# Changing a minibinder against a YwqK family antitoxin

The starting design is a helical minibinder of 67 residues, modelled against a bacterial YwqK family antitoxin from a toxin-antitoxin system.

Target sequence: MKKVLILIVALSMISCGNNSKEIDLSLLENRSGTFYEKGMDKPFTGKVTAQYPDGQKMLESYWKDGKQEGKQIQYYKDGKPKIEGIFKDGKANGLIKVYDEFGKIIVQEEWRDGVKVKK

Starting binder: MSKEELAKRAIRRMASWPQIIQVLTKKLEEKGKEKLKEKLYSLSDEEWVELEKEFEEELEEVYKKAQ

The binder lays its first helix across the target's strands. Binder Glu4, Ala7 and Lys8 gather around target Val107, while binder Ile11 and Met14 cover a largely hydrophobic surface that includes target Ile83, Phe87, Ile96 and Trp111. Further along, binder Trp17 meets target Leu25, Trp63 and Gln68, and binder Pro18 rests on target Phe35. Outside this helix, binder Tyr41 reaches target Leu25 from a loop, and binder Asp45 forms a salt bridge with target Lys82.

All structures and outcomes here are computed predictions, not laboratory measurements. Each mutant is made from the running best, initially the starting design, and compared with it.

## E4D

E4D makes no real difference to predicted complex formation. In the first helix, binder Glu4 lies against target Val107. Aspartate keeps the negative charge but is a carbon shorter, and only grazes target Ile106 and Val107. The glutamate's contact seems to contribute little, and the change is not kept.

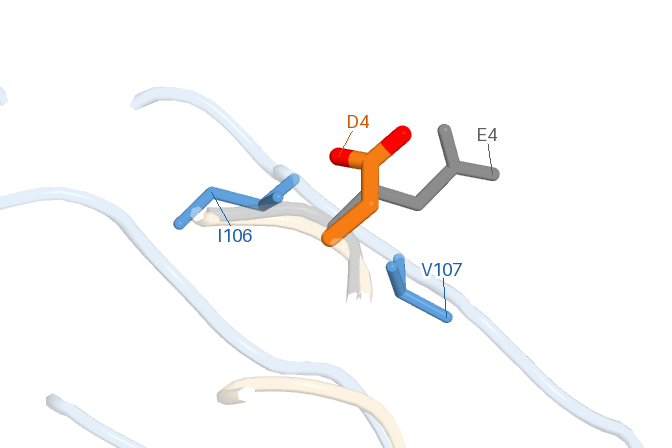
E4D beside target Ile106 and Val107, with the old side chain in gray, the new one in orange and target residues in blue. In every panel, a dashed line is a polar contact in that particular model; the text follows the consensus of the predictions, so the two can differ.

## I11K

If I11K goes ahead, the running best is predicted to remain the better binder by far. Binder Ile11 nestles among target Ile96, Val98, Val107, Glu109 and Trp111, whereas the lysine mutant cannot be placed reliably on the target. Burying a charge among mostly nonpolar side chains is probably too costly, even with a glutamate nearby. Isoleucine stays.

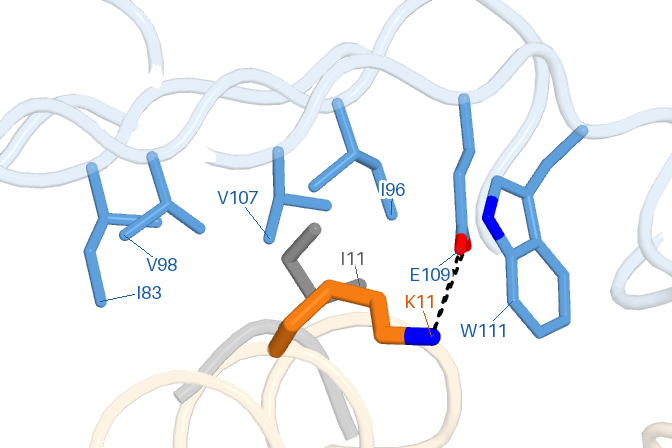
I11K with target Ile83, Ile96, Val98, Val107, Glu109 and Trp111.

## K8M

The K8M mutant loses predicted affinity. Binder Lys8 leans on target Val107, but methionine only brushes target Glu109, and binder Glu4 also loses its hold on that valine. A more hydrophobic side chain seems to offer little unless it settles against the target. The change is dropped.

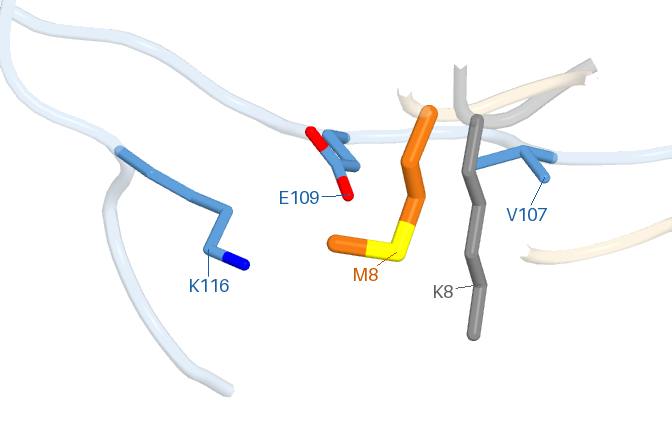
K8M near target Val107, Glu109 and Lys116.

## A10E and S42E

Together, A10E and S42E leave predicted binding about where it is. In the binder's first helix, Glu10 rests against target Ile83, which alanine hardly reaches. In the loop, binder Glu42 meets target Pro53, where serine has no lasting contact.

Binder Met14 also gains target Gly85, and binder Gln22 hydrogen-bonds to target Asn30. The cost of partly shielding the new charges from water may offset these additions. Neither change is carried forward.

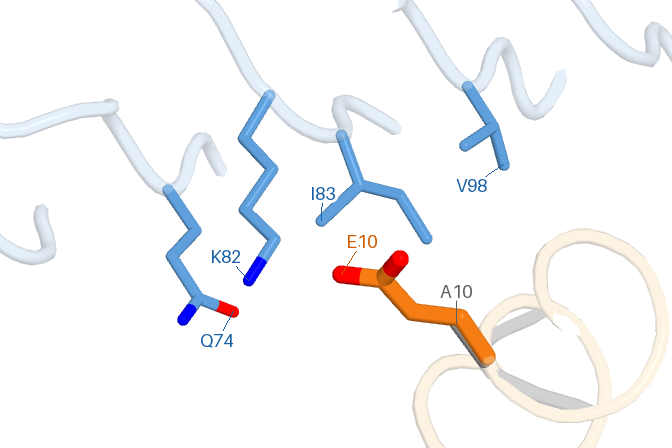
A10E with target Gln74, Lys82, Ile83 and Val98.

## I11V and Y41F

With I11V and Y41F, the mutant is expected to roughly match the running best. The smaller binder Val11 loses target Val98 but keeps isoleucine's other partners, while binder Glu4 slips off target Val107. Binder Phe41 still meets target Leu25 without the tyrosine hydroxyl. Both changes preserve the general character of the side chain, which may explain the tolerance. The starting design remains the running best.

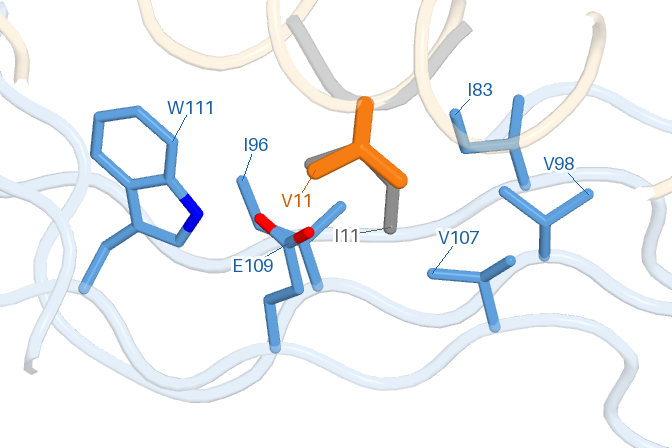
I11V among target Ile83, Ile96, Val98, Val107, Glu109 and Trp111.

## S2D and M14F

The mutant carrying S2D and M14F gains predicted affinity. Binder position 2 makes no stable contact as either serine or aspartate. Binder Met14 lies against target Gln72, Ile83, Glu84 and Phe87. Phenylalanine keeps these, adds target Ile73, Gln74, Gly85 and Ile96, and hydrogen-bonds through its backbone to target Gln72. A broad, flat ring plausibly suits a strand surface where glycine leaves room.

Elsewhere, binder Gln19, Gln22 and Ser42 gain contact with target Phe35, Asn30 and Pro53, respectively. The contacts point toward M14F, but the pair does not separate its effect from that of S2D. Both changes enter the running best.

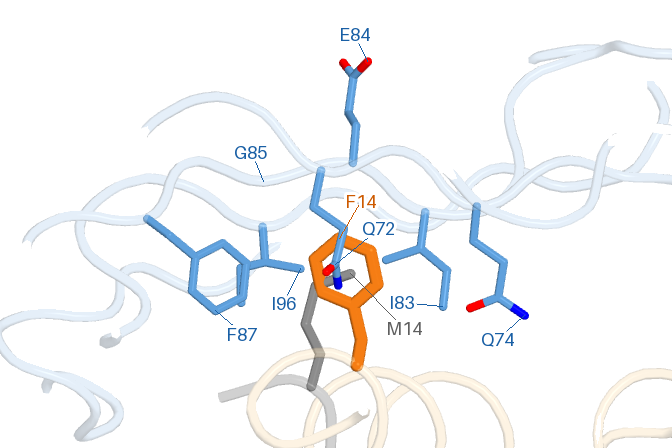
M14F with target Gln72, Gln74, Ile83, Glu84, Gly85, Phe87 and Ile96.

## P18F and E52M

For P18F with E52M, the predicted consequence is a loss of binding. Binder Pro18 sits against target Phe35 and Trp63, and phenylalanine extends to target Leu25, Leu28, Ser61 and Gln68 as well. Binder position 52, in the third helix, has no lasting contact in either form.

Although binder Trp17 gains target Leu25, the hydrogen bond from binder Phe14 disappears, and the binder's loop loses target Ala50 and Pro53. The bulky ring may disturb how the binder sits, though E52M could also contribute. Both are discarded.

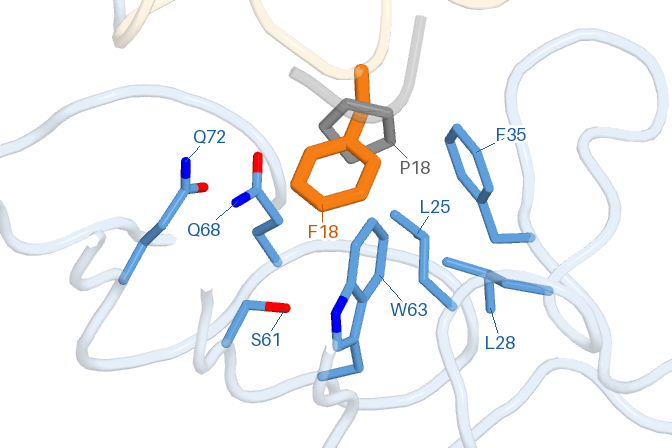
P18F with target Leu25, Leu28, Phe35, Ser61, Trp63 and Gln68.

## E4K

If E4K is made, predicted binding stays level with the running best. Binder Lys4 lies against target Val107 just as glutamate does. Since neither shortening the side chain nor reversing its charge matters much, this position appears permissive. Glutamate is retained.

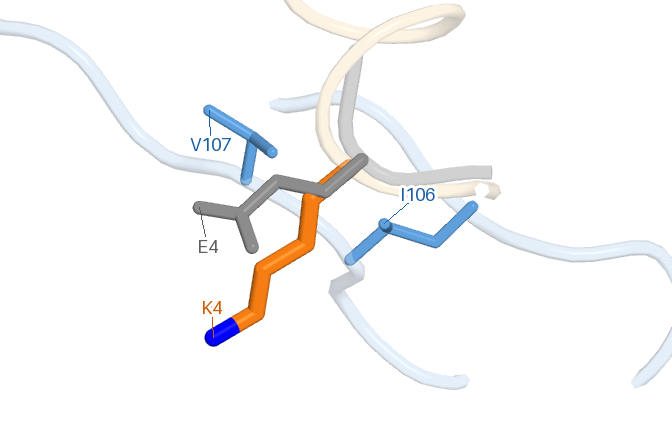
E4K beside target Ile106 and Val107.

## F14V

The F14V mutant suffers a large loss of predicted affinity. Of the wide patch under binder Phe14, valine reaches only target Ile83 and Phe87, and the backbone hydrogen bond to target Gln72 is gone. Hydrophobicity alone seems insufficient here without the size to span the strands. Phenylalanine stays.

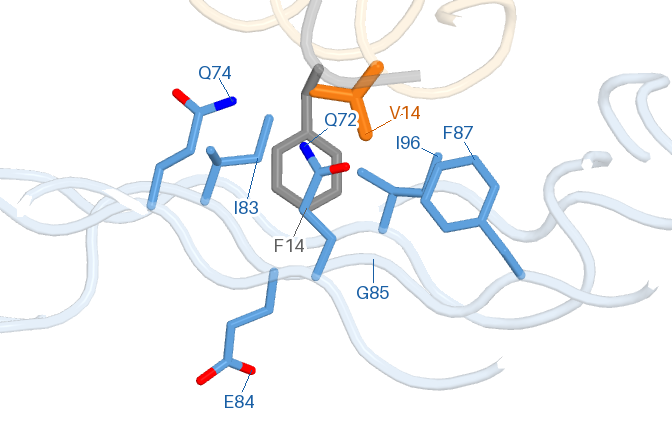
F14V with target Gln72, Gln74, Ile83, Glu84, Gly85, Phe87 and Ile96.

## W17G

W17G sets back predicted complex formation. In the running best, binder Trp17 rests on target Leu59, whereas glycine only skims target Gln68. Binder Phe14 also loses its hydrogen bond, and binder Gln19 and Tyr41 part from target Phe35 and Ala50, respectively. Removing the ring probably takes away support for the helix, which glycine's flexibility may loosen further. The change is rejected.

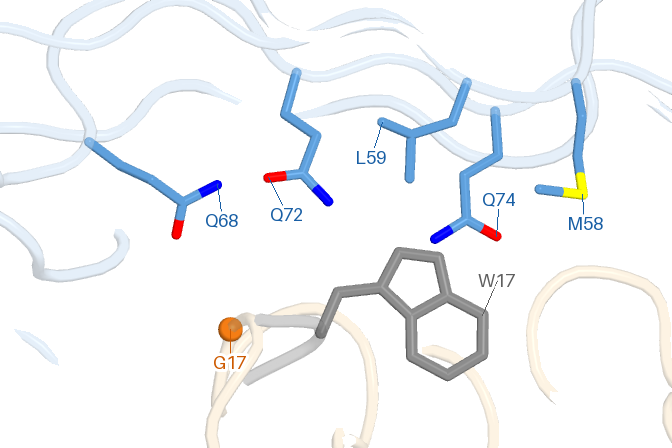
W17G with target Met58, Leu59, Gln68, Gln72 and Gln74.

## S42P

Against S42P, the running best is expected to remain the stronger binder. In the loop, binder Ser42 contacts target Pro53, but proline meets target Met58 instead. Neighbouring binder Tyr41 loses target Ala50 and Met58, and binder Phe14 loses its hydrogen bond. Proline's restricted backbone may bend the loop into a less suitable shape, and serine is kept.

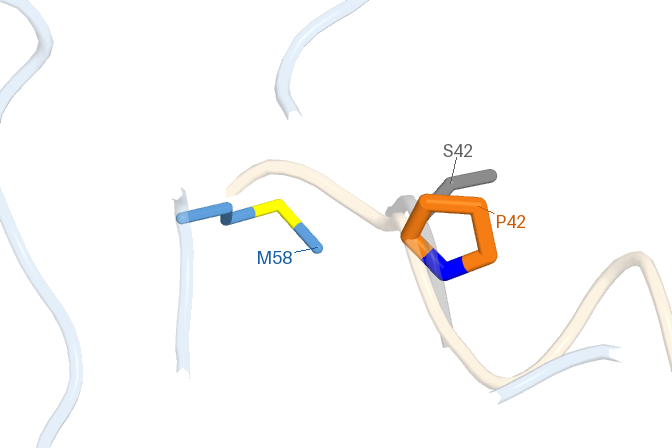
S42P near target Met58, with the old binder laid onto the new pose.

## S42L

The S42L mutant roughly keeps its predicted affinity. Binder Leu42 retains target Pro53 and adds target Met58, while binder Trp17 trades target Leu59 for Leu25, Phe35 and Trp63. Binder Phe14 gives up its hydrogen bond and its contact with target Gln74. Gains and losses appear to balance, so losing that bond does not always signal a weaker design. The running best is unchanged.

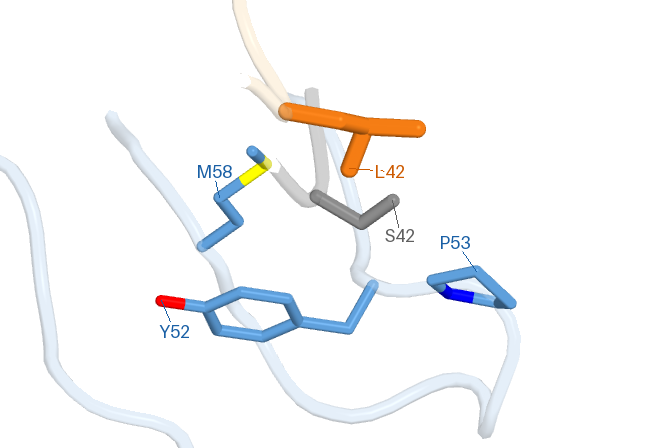
S42L beside target Tyr52, Pro53 and Met58.

## Y41I and A66S

Y41I and A66S have little net effect on predicted binding. Binder Tyr41 lies against target Leu25, Ala50 and Met58, while isoleucine only grazes these and target Gln51. Near the binder's end, Ala66 brushes target Gly114 and Val115, and serine has similarly faint contact with target Lys91 and Gly114.

New contacts from binder Ser42 to target Tyr52 and from binder Gln67 to target Val115 may make up for the missing ring. Neither change is adopted.

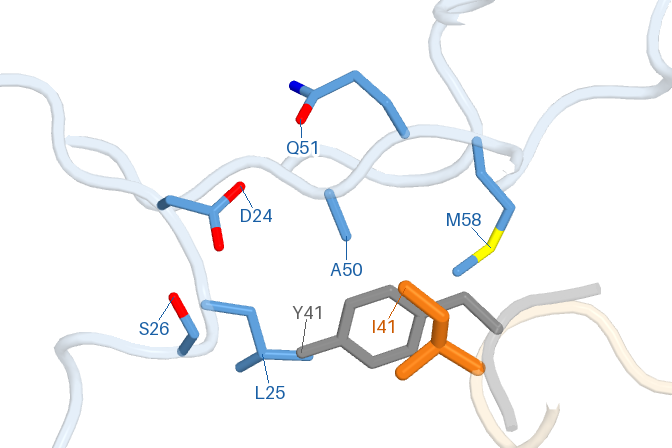
Y41I with target Asp24, Leu25, Ser26, Ala50, Gln51 and Met58.

## F14E

If F14E goes ahead, the mutant is predicted to fall behind the running best. Binder Glu14 hydrogen-bonds to target Gln72 and Gln74 and still reaches target Ile83 and Ile96, but abandons much of the ring's footprint, including target Gly85 and Phe87. Binder Trp17 picks up target Leu25, Gln68 and Gln72, yet binder Ser42 leaves target Pro53, and the salt bridge from binder Asp45 breaks.

The setback is milder than with valine, perhaps because glutamate is long enough to use the patch's polar rim. Phenylalanine is retained.

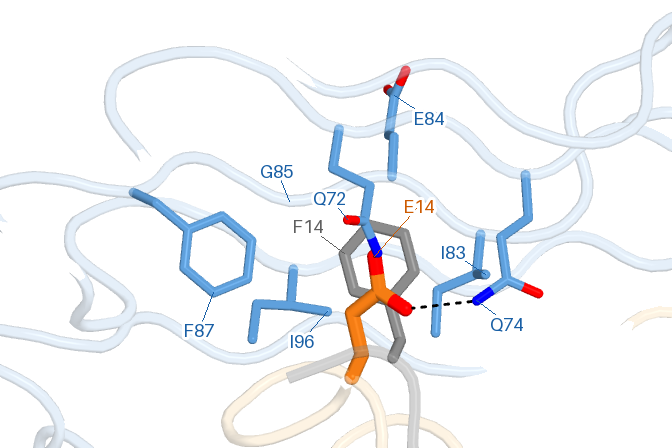
F14E with target Gln72, Gln74, Ile83, Glu84, Gly85, Phe87 and Ile96.

## W17Y

The W17Y mutant gains predicted affinity. Where binder Trp17 rests on target Leu59, tyrosine also engages target Leu25 and Met58. Tryptophan switches partners from one mutant to another, so the smaller ring may fit more comfortably among these nonpolar side chains, while still offering the surface that glycine lacks. W17Y joins S2D and M14F in the running best.

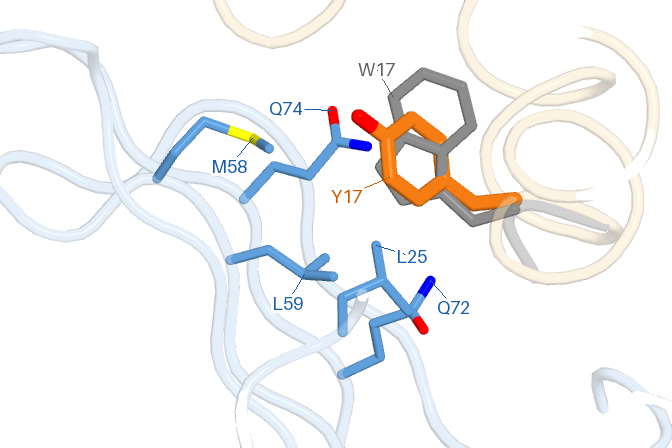
W17Y with target Leu25, Met58, Leu59, Gln72 and Gln74.

## K8H and P18R

Combining K8H and P18R weakens predicted binding. Binder His8 keeps target Val107 and adds a hydrogen bond to target Glu109. Binder Arg18 keeps target Phe35, reaches target Leu25 and bonds to the backbone of target Leu28, but gives up proline's contact with target Trp63.

Meanwhile, binder Ile11 loses target Val107, binder Ile21 loses target Leu25, and binder Gln22 no longer bonds to the backbone of target Asn30. The new hydrogen bonds apparently do not repay these losses, though neither change can be blamed alone. Both are dropped.

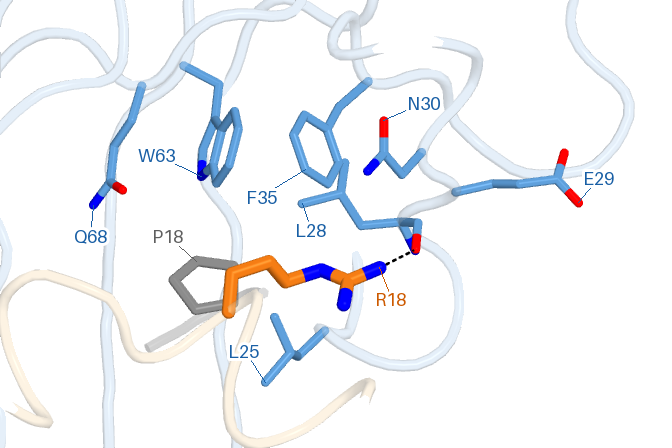
P18R with target Leu25, Leu28, Asn30, Phe35, Trp63 and Gln68.

## A7P and Y17Q

With A7P and Y17Q, the mutant is expected to bind far less well than the running best. Binder Pro7 keeps alanine's contacts with target Val98, Ile106 and Val107. Binder Gln17 exchanges tyrosine's nonpolar partners for a hydrogen bond to target Gln72, and binder Phe14 loses its own bond to that residue.

The binder shifts, carrying its Pro18 from target Phe35 and Trp63 to target Phe87 and Gly90. Strain from a new proline in the helix, loss of the aromatic ring, or both could be responsible. Neither change is kept.

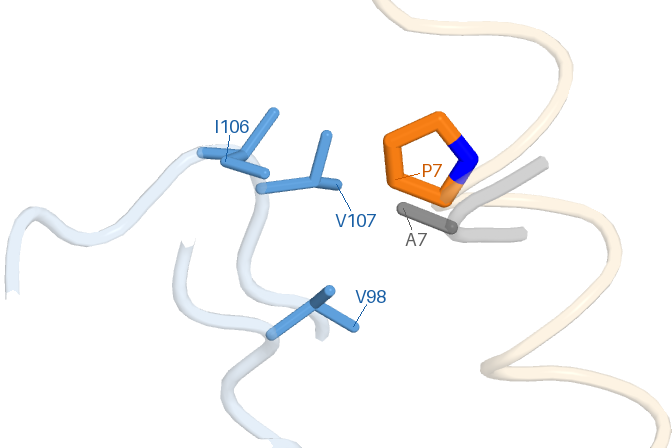
A7P beside target Val98, Ile106 and Val107.

## Y17G and Y41V

The mutant with Y17G and Y41V loses a great deal of predicted affinity. Both binder tyrosines contact target Leu25 and Met58. After the changes, binder Gly17 merely skims target Gln68, and binder Val41 holds only target Met58. Binder Ile21 also leaves target Leu25, binder Phe14 loses its hydrogen bond, and binder Gln22 moves its bond from the backbone of target Asn30 to that of Leu28.

Removing both rings probably leaves this hydrophobic patch poorly covered. The running best stands.

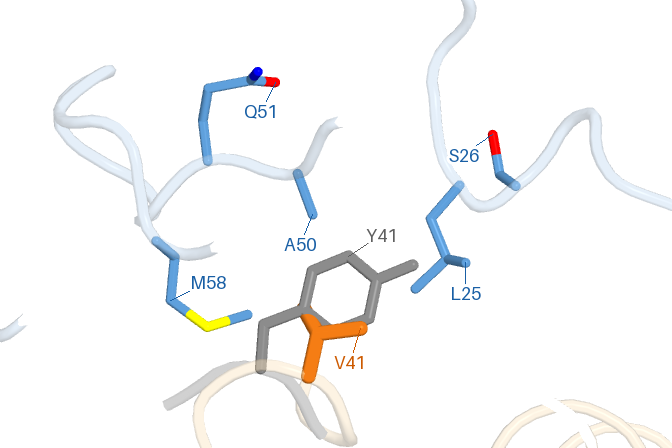
Y41V with target Leu25, Ser26, Ala50, Gln51 and Met58.

## The design with S2D, M14F and W17Y

The overall best design carries S2D, M14F and W17Y. It is predicted to bind far better than the starting design, and its interface is modelled with confidence.

Final binder: MDKEELAKRAIRRFASYPQIIQVLTKKLEEKGKEKLKEKLYSLSDEEWVELEKEFEEELEEVYKKAQ

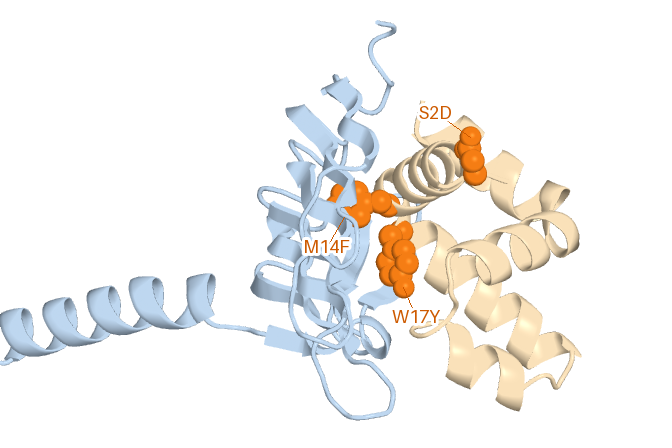
The whole final complex, with the target in pale blue, the binder in pale orange and the side chains changed by S2D, M14F and W17Y as orange spheres.

## What this target wants from a binder

The predictions favor a helix anchored by binder positions 11, 14 and 17. Position 11 suits a branched hydrophobic residue, isoleucine or valine, against target Ile96, Val107 and Trp111. Of the residues tried, binder position 14 does best with phenylalanine spanning target Gln72, Ile83, Gly85 and Phe87, and position 17 with tyrosine against target Leu25, Met58 and Leu59.

Around these anchors, the favored binder keeps Ala7, Lys8 and Pro18, along with the salt bridge from its Asp45 to target Lys82. Binder position 4 accepts either charge, and the loop tolerates phenylalanine or isoleucine at 41 and glutamate or leucine at 42 in the combinations tried.

The predictions argue against giving the binder lysine at 11, a short or charged residue at 14, glycine at 17, methionine at 8 or proline at 42. Proline at 7, glutamine at 17 and bulky residues at 18 are also suspect, though they appear only in paired changes. Extra contacts and hydrogen bonds do not by themselves improve predicted binding, and the favored designs keep the target's hydrophobic patches closely covered.